A phenylalanine on a loop, close in sequence to two arginines, was the most distinctive residue of this site on a DUF3888 domain-containing protein from Paenibacillus lycopersici. The rest of the site included a leucine-rich N-terminal helix, neighbouring strands and a loop carrying an aspartate.

Target sequence: MLLLLLLPHMEHELAKGYADVLKSPPMLYPYYVDVVNTERLNGFRGFSLRIVLDAVPTVGPHIAVGEDKFTFDISPIADVKLVRYEHVKGPDPSSFPPNYKDLLK

Starting sequence of the 83-residue minibinder: QNPSSNERRFARILLALALGVISDGGDPKEVMRLADRAYEDARRKGVTSPREQLRSVIDFASKEDSESAKYMREIAEMLLKLI

Co-folded model of the target and the binder:
């Protein structure tokens, strides 16, 4: 999948962003990543694009730990560039199954 | 298997193309699925230059019966003129 080009960048940021609250880095499954916005940077029909992705990282048996947004700049001629990482919410310990609360720090 | 630098470049080009279609009103899930199929089709054919890869995408999109494919073909033709 073409979004797999971006996944290593997102996982790197999630490992850093959750390091203080999770015992292990969260995982990111492609089906938990949505394209929520796109924008042309160079005017109409330009090929320099800005994309916003909304992601739900997980731990253990697909337990959602939060919501995070990533902004990338994409073009035909340059490597992808992570422009912004935003942690939107979570983790919420009260939403964890009781037998998985030890995954939290 | 790690993709070559040409495969990464083509993936980036096709991702930019697909995002352009989405920016023009295409359904994100439909367009991304279509672009993934076009990517794999070009890889299976073994084309390696950006122009040949775009021509392969145009040929692929011309055989698809959807509005997203029509847009993808039109944008690919425009990009081909720029490179």
């Amino acid at each position: 999948m073409l979004l797999l080009l971006l996944l290593p960048h997102m996982e790197h940021e999630l490992a850093k962003g959750y390091a203080d609250v999770l015992k292990s880095p969260p995982m990111l499954y492609p089906y938990y990543v949505d394209v929520v916005n796109t924008e042309r940077l160079n005017g109409f029909r330009g090929f320099s694009l800005r994309i916003v992705l909304d992601a739900v990282p997980t731990v253990g048996p697909h337990i959602a730990v939060g919501e995070d947004k990533f902004t990338f700049d994409i073009s035909p001629i340059a490597d992808v560039k992570l422009v912004r990482y935003e942690h939107v919410k979570g983790p919420d310990p009260s939403s964890f199954p009781p037998n998985y609360k030890d995954l939290l720090k | 298997q790690n993709p070559s630098s040409n495969e990464r470049r083509f993936a980036r080009i096709l991702l930019a193309l697909a995002l352009g279609v989405i920016s023009d009103g295409g359904d994100p899930k439909e367009v991304m699925r279509l672009a993934d199929r076009a990517y794999e089709d070009a890889r299976r054919k073994g084309v390696t230059s950006p122009r040949e890869q775009l021509r392969s995408v145009i040929d692929f999109a011309s055989k698809e019966d959807s509005e997203s494919a029509k847009y993808m073909r039109e944008i690919a033709e425009m990009l081909l003129k720029l490179i």

All structures and outcomes here were computed, so the effects on binding, however credible, remain unmeasured predictions.

In the starting design, binder helix 1 ran across the site, from the target's Leu5, Pro76 and Asp79 to its Thr38 and Arg40. Helix 2 met the target's N-terminus, and helix 4 lay against its Arg45 and that phenylalanine, Phe47. Each mutant was made from the best design so far, the incumbent, and compared with it. All edits refer to the binder.

M78E+L82Q made predicted binding stronger. On helix 4, Met78 had rested against the target's Arg45 and Leu82 against its Phe47. Both new side chains touched Phe47, and Gln82 added a hydrogen bond to the Arg45 backbone. Long polar residues may suit this patch because their methylene groups can cover a ring while their tips stay solvated. Neither edit was tested alone, and the pair passed into the new incumbent.

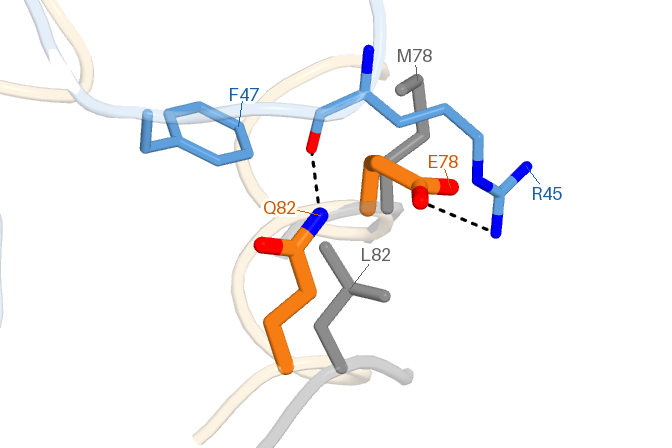
M78E+L82Q beside target Arg45 and Phe47, with old side chains in gray, new ones in orange and target residues in blue. Only one of the repeated predictions is pictured each time, with dashes for its possible hydrogen bonds; the description keeps to bonds found in a majority of the models.

In the P28G variant, predicted recognition of the target was far poorer. Pro28, on helix 2, had only grazed the target's Val35, yet with glycine the complex could not be modelled reliably. So faint a contact hardly explains the loss. Exchanging the most constrained residue for the most flexible may have loosened the helix, and proline stayed.

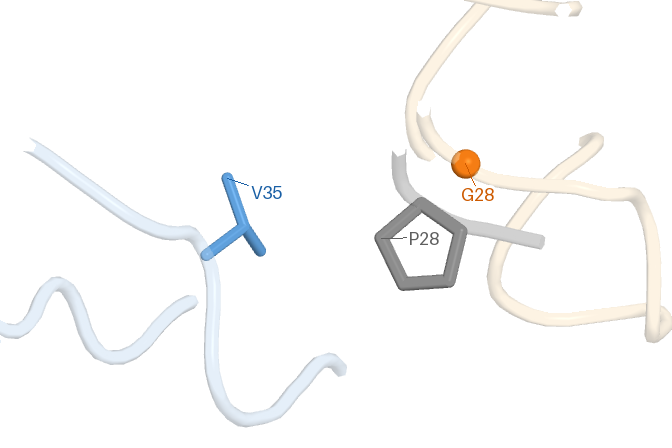
P28G near target Val35.

The binder was changed by L19T, and the model indicated enhanced binding. Leu19, on helix 1, had contacted the target's Leu49, Ile51 and Ile74; threonine gave up Ile51 and reached Thr38. Elsewhere, binder Ala11, Ala16 and Pro28 gained contacts with target Leu5, Pro76 and Val35, respectively, while binder Arg12 lost backbone hydrogen bonds to the loop around Pro76. The benefit may have come from this reseating of the binder. The mutant became the incumbent.

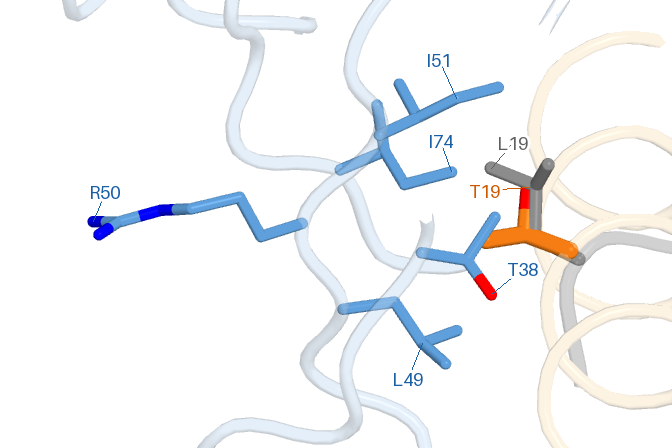
L19T among target Thr38, Leu49, Ile51 and Ile74.

L15I weakened predicted binding. Leu15, on helix 1, had touched both Leu6 of the target's helix and Ile74 of its strand. Isoleucine met target Leu2 and Leu5 instead, and binder Arg12 shifted from Leu5 to Ala78. The isomers are equally large, but isoleucine branches nearer the backbone and apparently could not bridge the same gap. The edit was dropped.

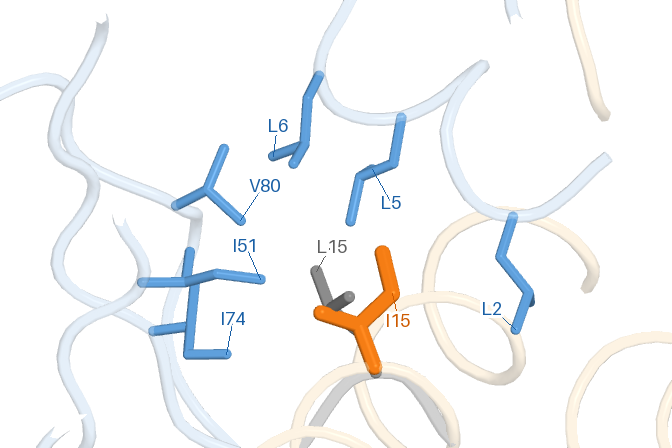
L15I with target Leu2, Leu5, Leu6 and Ile74.

In the T19F+S23T variant, computed recognition was essentially intact. Phe19 retained the target's Thr38 and Ile74 and traded Leu49 for Val35 and Ile51. One turn along helix 1, Thr23 kept serine's hydrogen bond to the Thr38 side chain, lost the backbone one and touched target Arg40. Binder Ile22 also left Thr38. Position 19 evidently had room for a ring in this pairing, so small size alone was unlikely to explain threonine's earlier advantage. The incumbent stood.

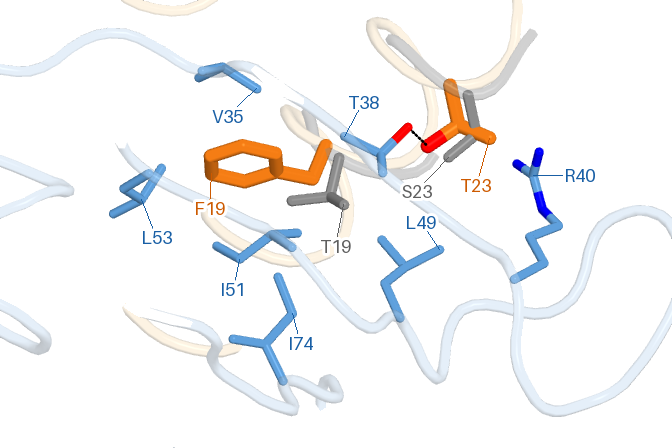
T19F+S23T with target Val35, Thr38, Arg40, Ile51 and Ile74.

Changing the binder by L15E brought a severe predicted impairment. Leucine's contacts with the target's Leu6 and Ile74 gave way to a complex with no dependable binding geometry. A carboxylate among these hydrocarbon side chains would have to shed water without gaining a countercharge, the likely cause. Leu15 was retained.

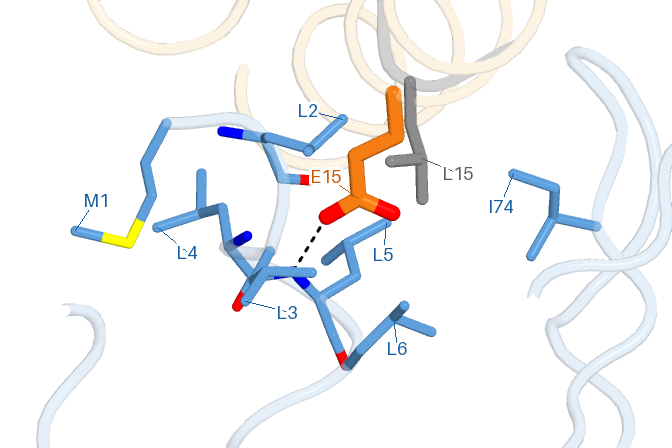
L15E beside target Leu2, Leu5, Leu6 and Ile74.

I75E strengthened binding in the model. Ile75, on helix 4, had touched only the target's Phe47; glutamate preserved that contact and added a salt bridge to target Arg40. Binder Ser23 gained a hydrogen bond to the backbone of target Glu39, and binder Glu78 settled against Arg45 and Phe47, although binder Met32 lost target Leu3. This carboxylate had a positive partner within reach, which probably accounted for the gain. The edit joined the incumbent.

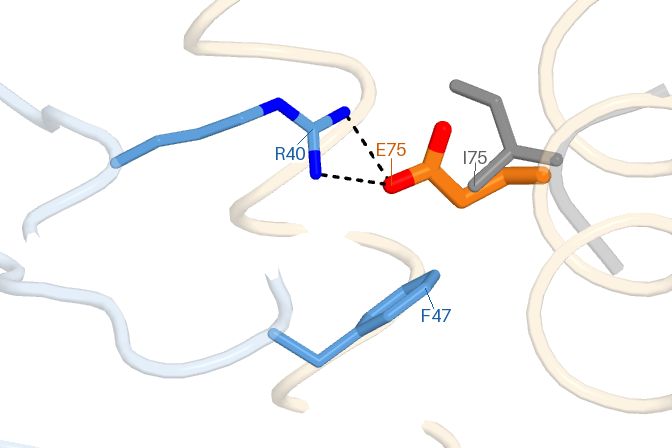
I75E with target Arg40 and Phe47.

In the R12V+R43M variant, predicted recognition was about the same. On helix 1, Val12 still touched the target's Leu5 and Asp79, but lost Pro76 and arginine's salt bridge to Asp79. Binder Arg8 took over that bridge, perhaps masking the loss. Position 43, on helix 2, had no lasting contact with the target in either form. Neither edit was kept.

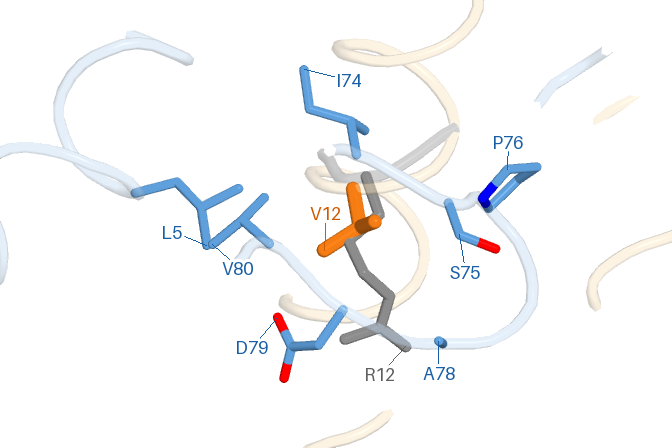
R12V with target Leu5, Pro76 and Asp79.

The binder was changed by S23A+M32L, with no net effect on computed binding. Ala23 lost serine's hydrogen bonds to the side chain of target Thr38 and the backbone of target Glu39, but still touched both and kept the backbone bond to Thr38. On helix 2, Met32 had lain against the target's Leu2 and Val35, whereas leucine merely brushed Met1 and Val35. The incumbent was unchanged.

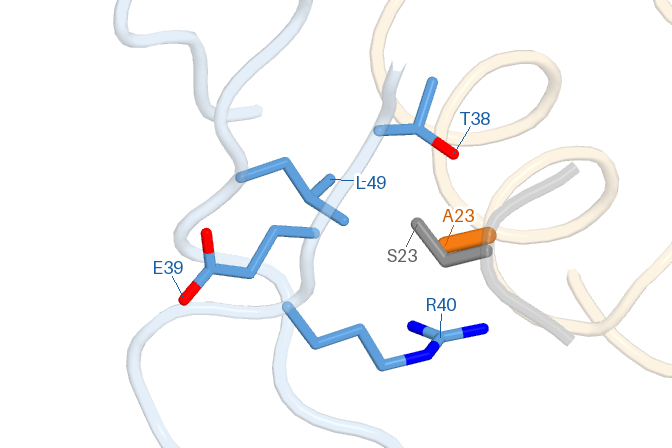
S23A beside target Thr38, Glu39 and Arg40.

S23A alone made predicted binding no different. Alanine again kept the backbone bond to the target's Thr38 and nestled against Thr38 and Glu39. The serine hydroxyl thus seemed dispensable, perhaps because its bonds only replaced ones to water, and M32L had apparently been neutral too. Serine remained.

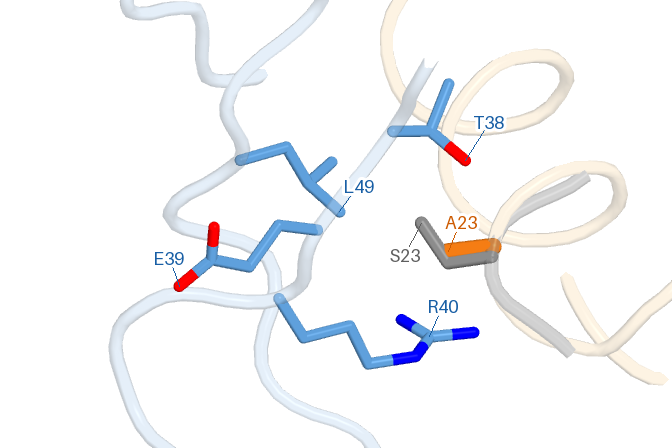
S23A with target Thr38, Glu39, Arg40 and Leu49.

In the E40S variant, modelled recognition was preserved. The binder's Glu40, on helix 2, had only skimmed the target's Met1, and serine made no persistent contact. This peripheral position seemed to contribute little, and the edit was not adopted.

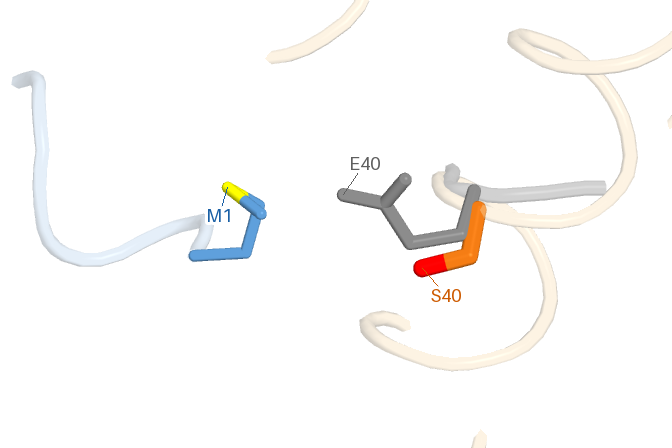
E40S near target Met1.

Changing the binder by S23Q had no appreciable effect on predicted binding. Glutamine's amide reproduced serine's hydrogen bonds to the target's Thr38 side chain and Glu39 backbone, although the backbone bond to Thr38 disappeared. Target Val35 exchanged binder Pro28 for Ile22. Position 23 appeared to accept short and long neutral side chains alike, and the incumbent held.

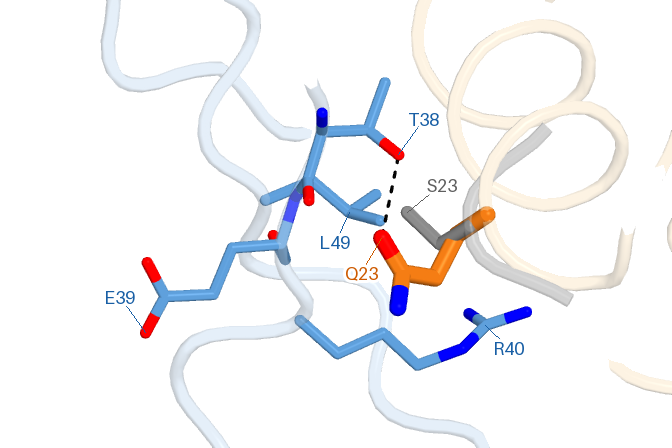
S23Q beside target Thr38 and Glu39.

Q82I left computed binding about the same. Isoleucine could not form glutamine's hydrogen bond to the backbone of target Arg45, and it made only glancing contact with Phe47. That bond was therefore probably not essential, at least with Glu75 and Glu78 present. Gln82 stayed.

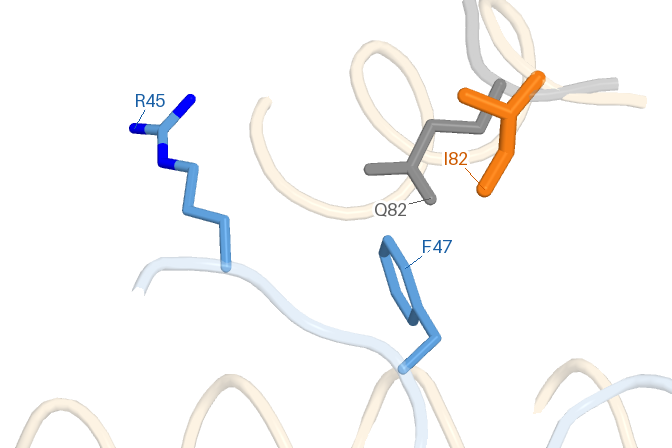
Q82I with target Arg45 and Phe47.

In the A35L variant, predicted recognition was poorer. The binder's Ala35, on helix 2, had lightly touched the target's Leu2. Leucine contacted Met1 instead, and binder Pro28 parted from target Val35. The extra bulk may have levered helix 2 out of position, so that a new hydrophobic contact came at a net cost. The edit was discarded.

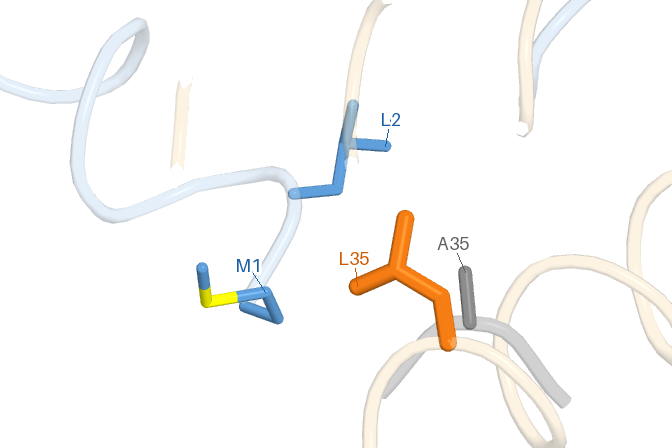
A35L near target Met1 and Leu2.

The binder was changed by R12V+D24E, and the computed result was no net effect. Val12 lay against the target's Leu5, Asp79 and Val80, and binder Arg8 again supplied the salt bridge to Asp79. On helix 1, Glu24 preserved aspartate's bridge to target Arg40, while binder Ser23 lost hydrogen bonds to target Thr38 and Glu39. Both charged target residues still had partners, which may explain the tolerance. The pair was not carried forward.

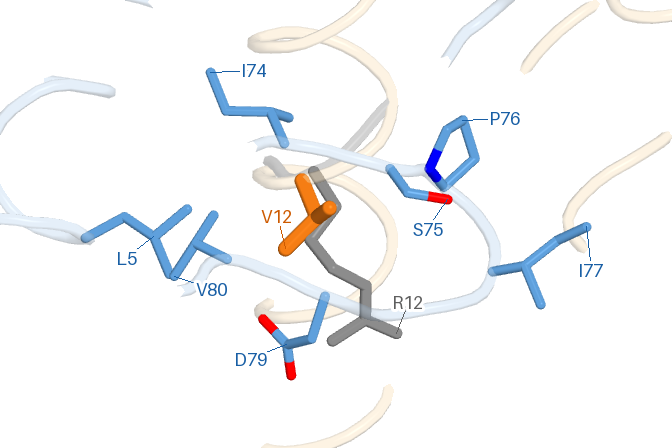
R12V with target Leu5, Pro76, Asp79 and Val80.

I22F+E40K made predicted binding much weaker. On helix 1, Phe22 kept isoleucine's contact with the target's Thr38 and extended to Val35, while Lys40 had no stable partner on the target. Binder Pro28 lost Val35, and binder Ala16 lost target Ser75. The ring may have crowded the interface. However, the neutral E40S result said little about a full charge reversal, so neither edit could be singled out. Both were rejected.

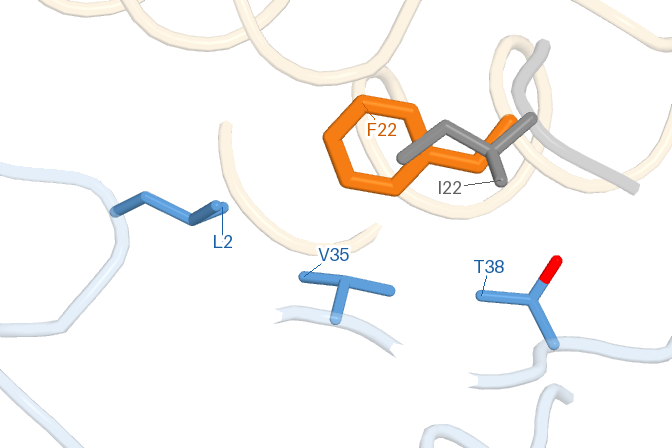
I22F with target Leu2, Val35 and Thr38.

In the Q82R variant, recognition was predicted to be intact. Like glutamine, arginine hydrogen-bonded to the backbone of target Arg45 and lay against Phe47. Its positive charge carried no evident penalty, possibly because the tip could face solvent. The incumbent was retained.

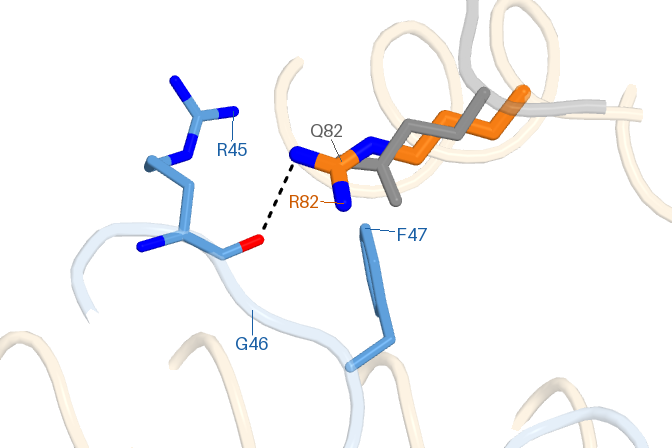
Q82R beside target Arg45, Gly46 and Phe47.

Changing the binder by L15F impaired modelled binding. Phenylalanine kept leucine's contacts with the target's Leu6 and Ile74 and added Leu5 and Ile51, while binder Arg12 lost Leu5. Broader contact did not help, perhaps because the rigid ring fitted less well and displaced its neighbour. Leucine was kept.

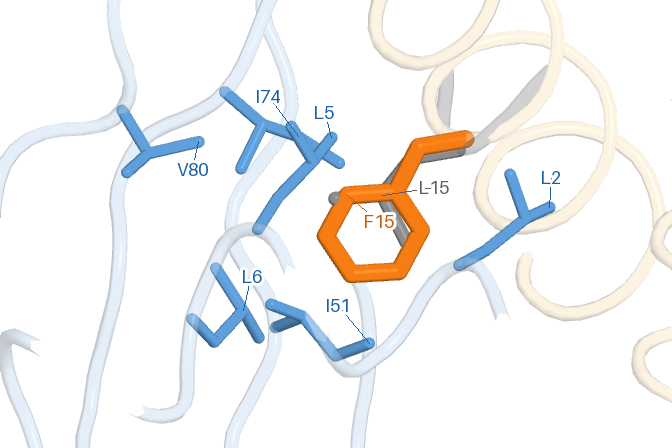
L15F among target Leu5, Leu6, Ile51 and Ile74.

The best design overall carried L19T+I75E+M78E+L82Q. It was predicted to bind far better than the starting design, and its interface was modelled with confidence.

Final sequence: QNPSSNERRFARILLALATGVISDGGDPKEVMRLADRAYEDARRKGVTSPREQLRSVIDFASKEDSESAKYMREEAEELLKQI

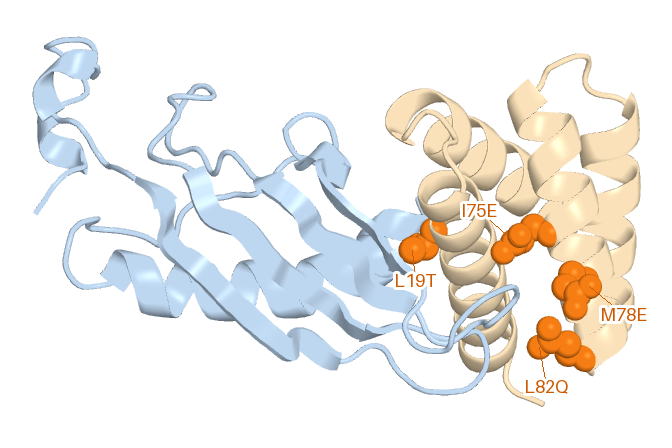
The final complex, with the target in pale blue, the binder in pale orange and side chains that differ from the start as orange spheres.

For this target, the predictions favor a hydrophobic centre flanked by complementary charges. Binder position 15, between the target's Leu6 and Ile74, preferred leucine to a beta-branched, aromatic or, above all, acidic side chain. Position 19, over the target's Thr38, Leu49 and Ile74, did better with threonine than leucine, and accepted phenylalanine alongside S23T.

Around the target's Arg40, Arg45 and Phe47, the predictions favor long side chains that cover the ring and end in a polar group. In the best design, binder Glu75 joined Asp24 in pairing with Arg40, Glu78 paired with Arg45, and Gln82 touched Phe47. Across the site, target Asp79 had an arginine partner from binder position 12 or, failing that, position 8.

Binder positions 23 and 82 tolerated varied side chains, and position 40 accepted serine. The predictions favor keeping Pro28 and the small Ala35, and avoiding I22F with E40K, an unpaired charge in the hydrophobic centre, or bulk added merely to touch more of the target.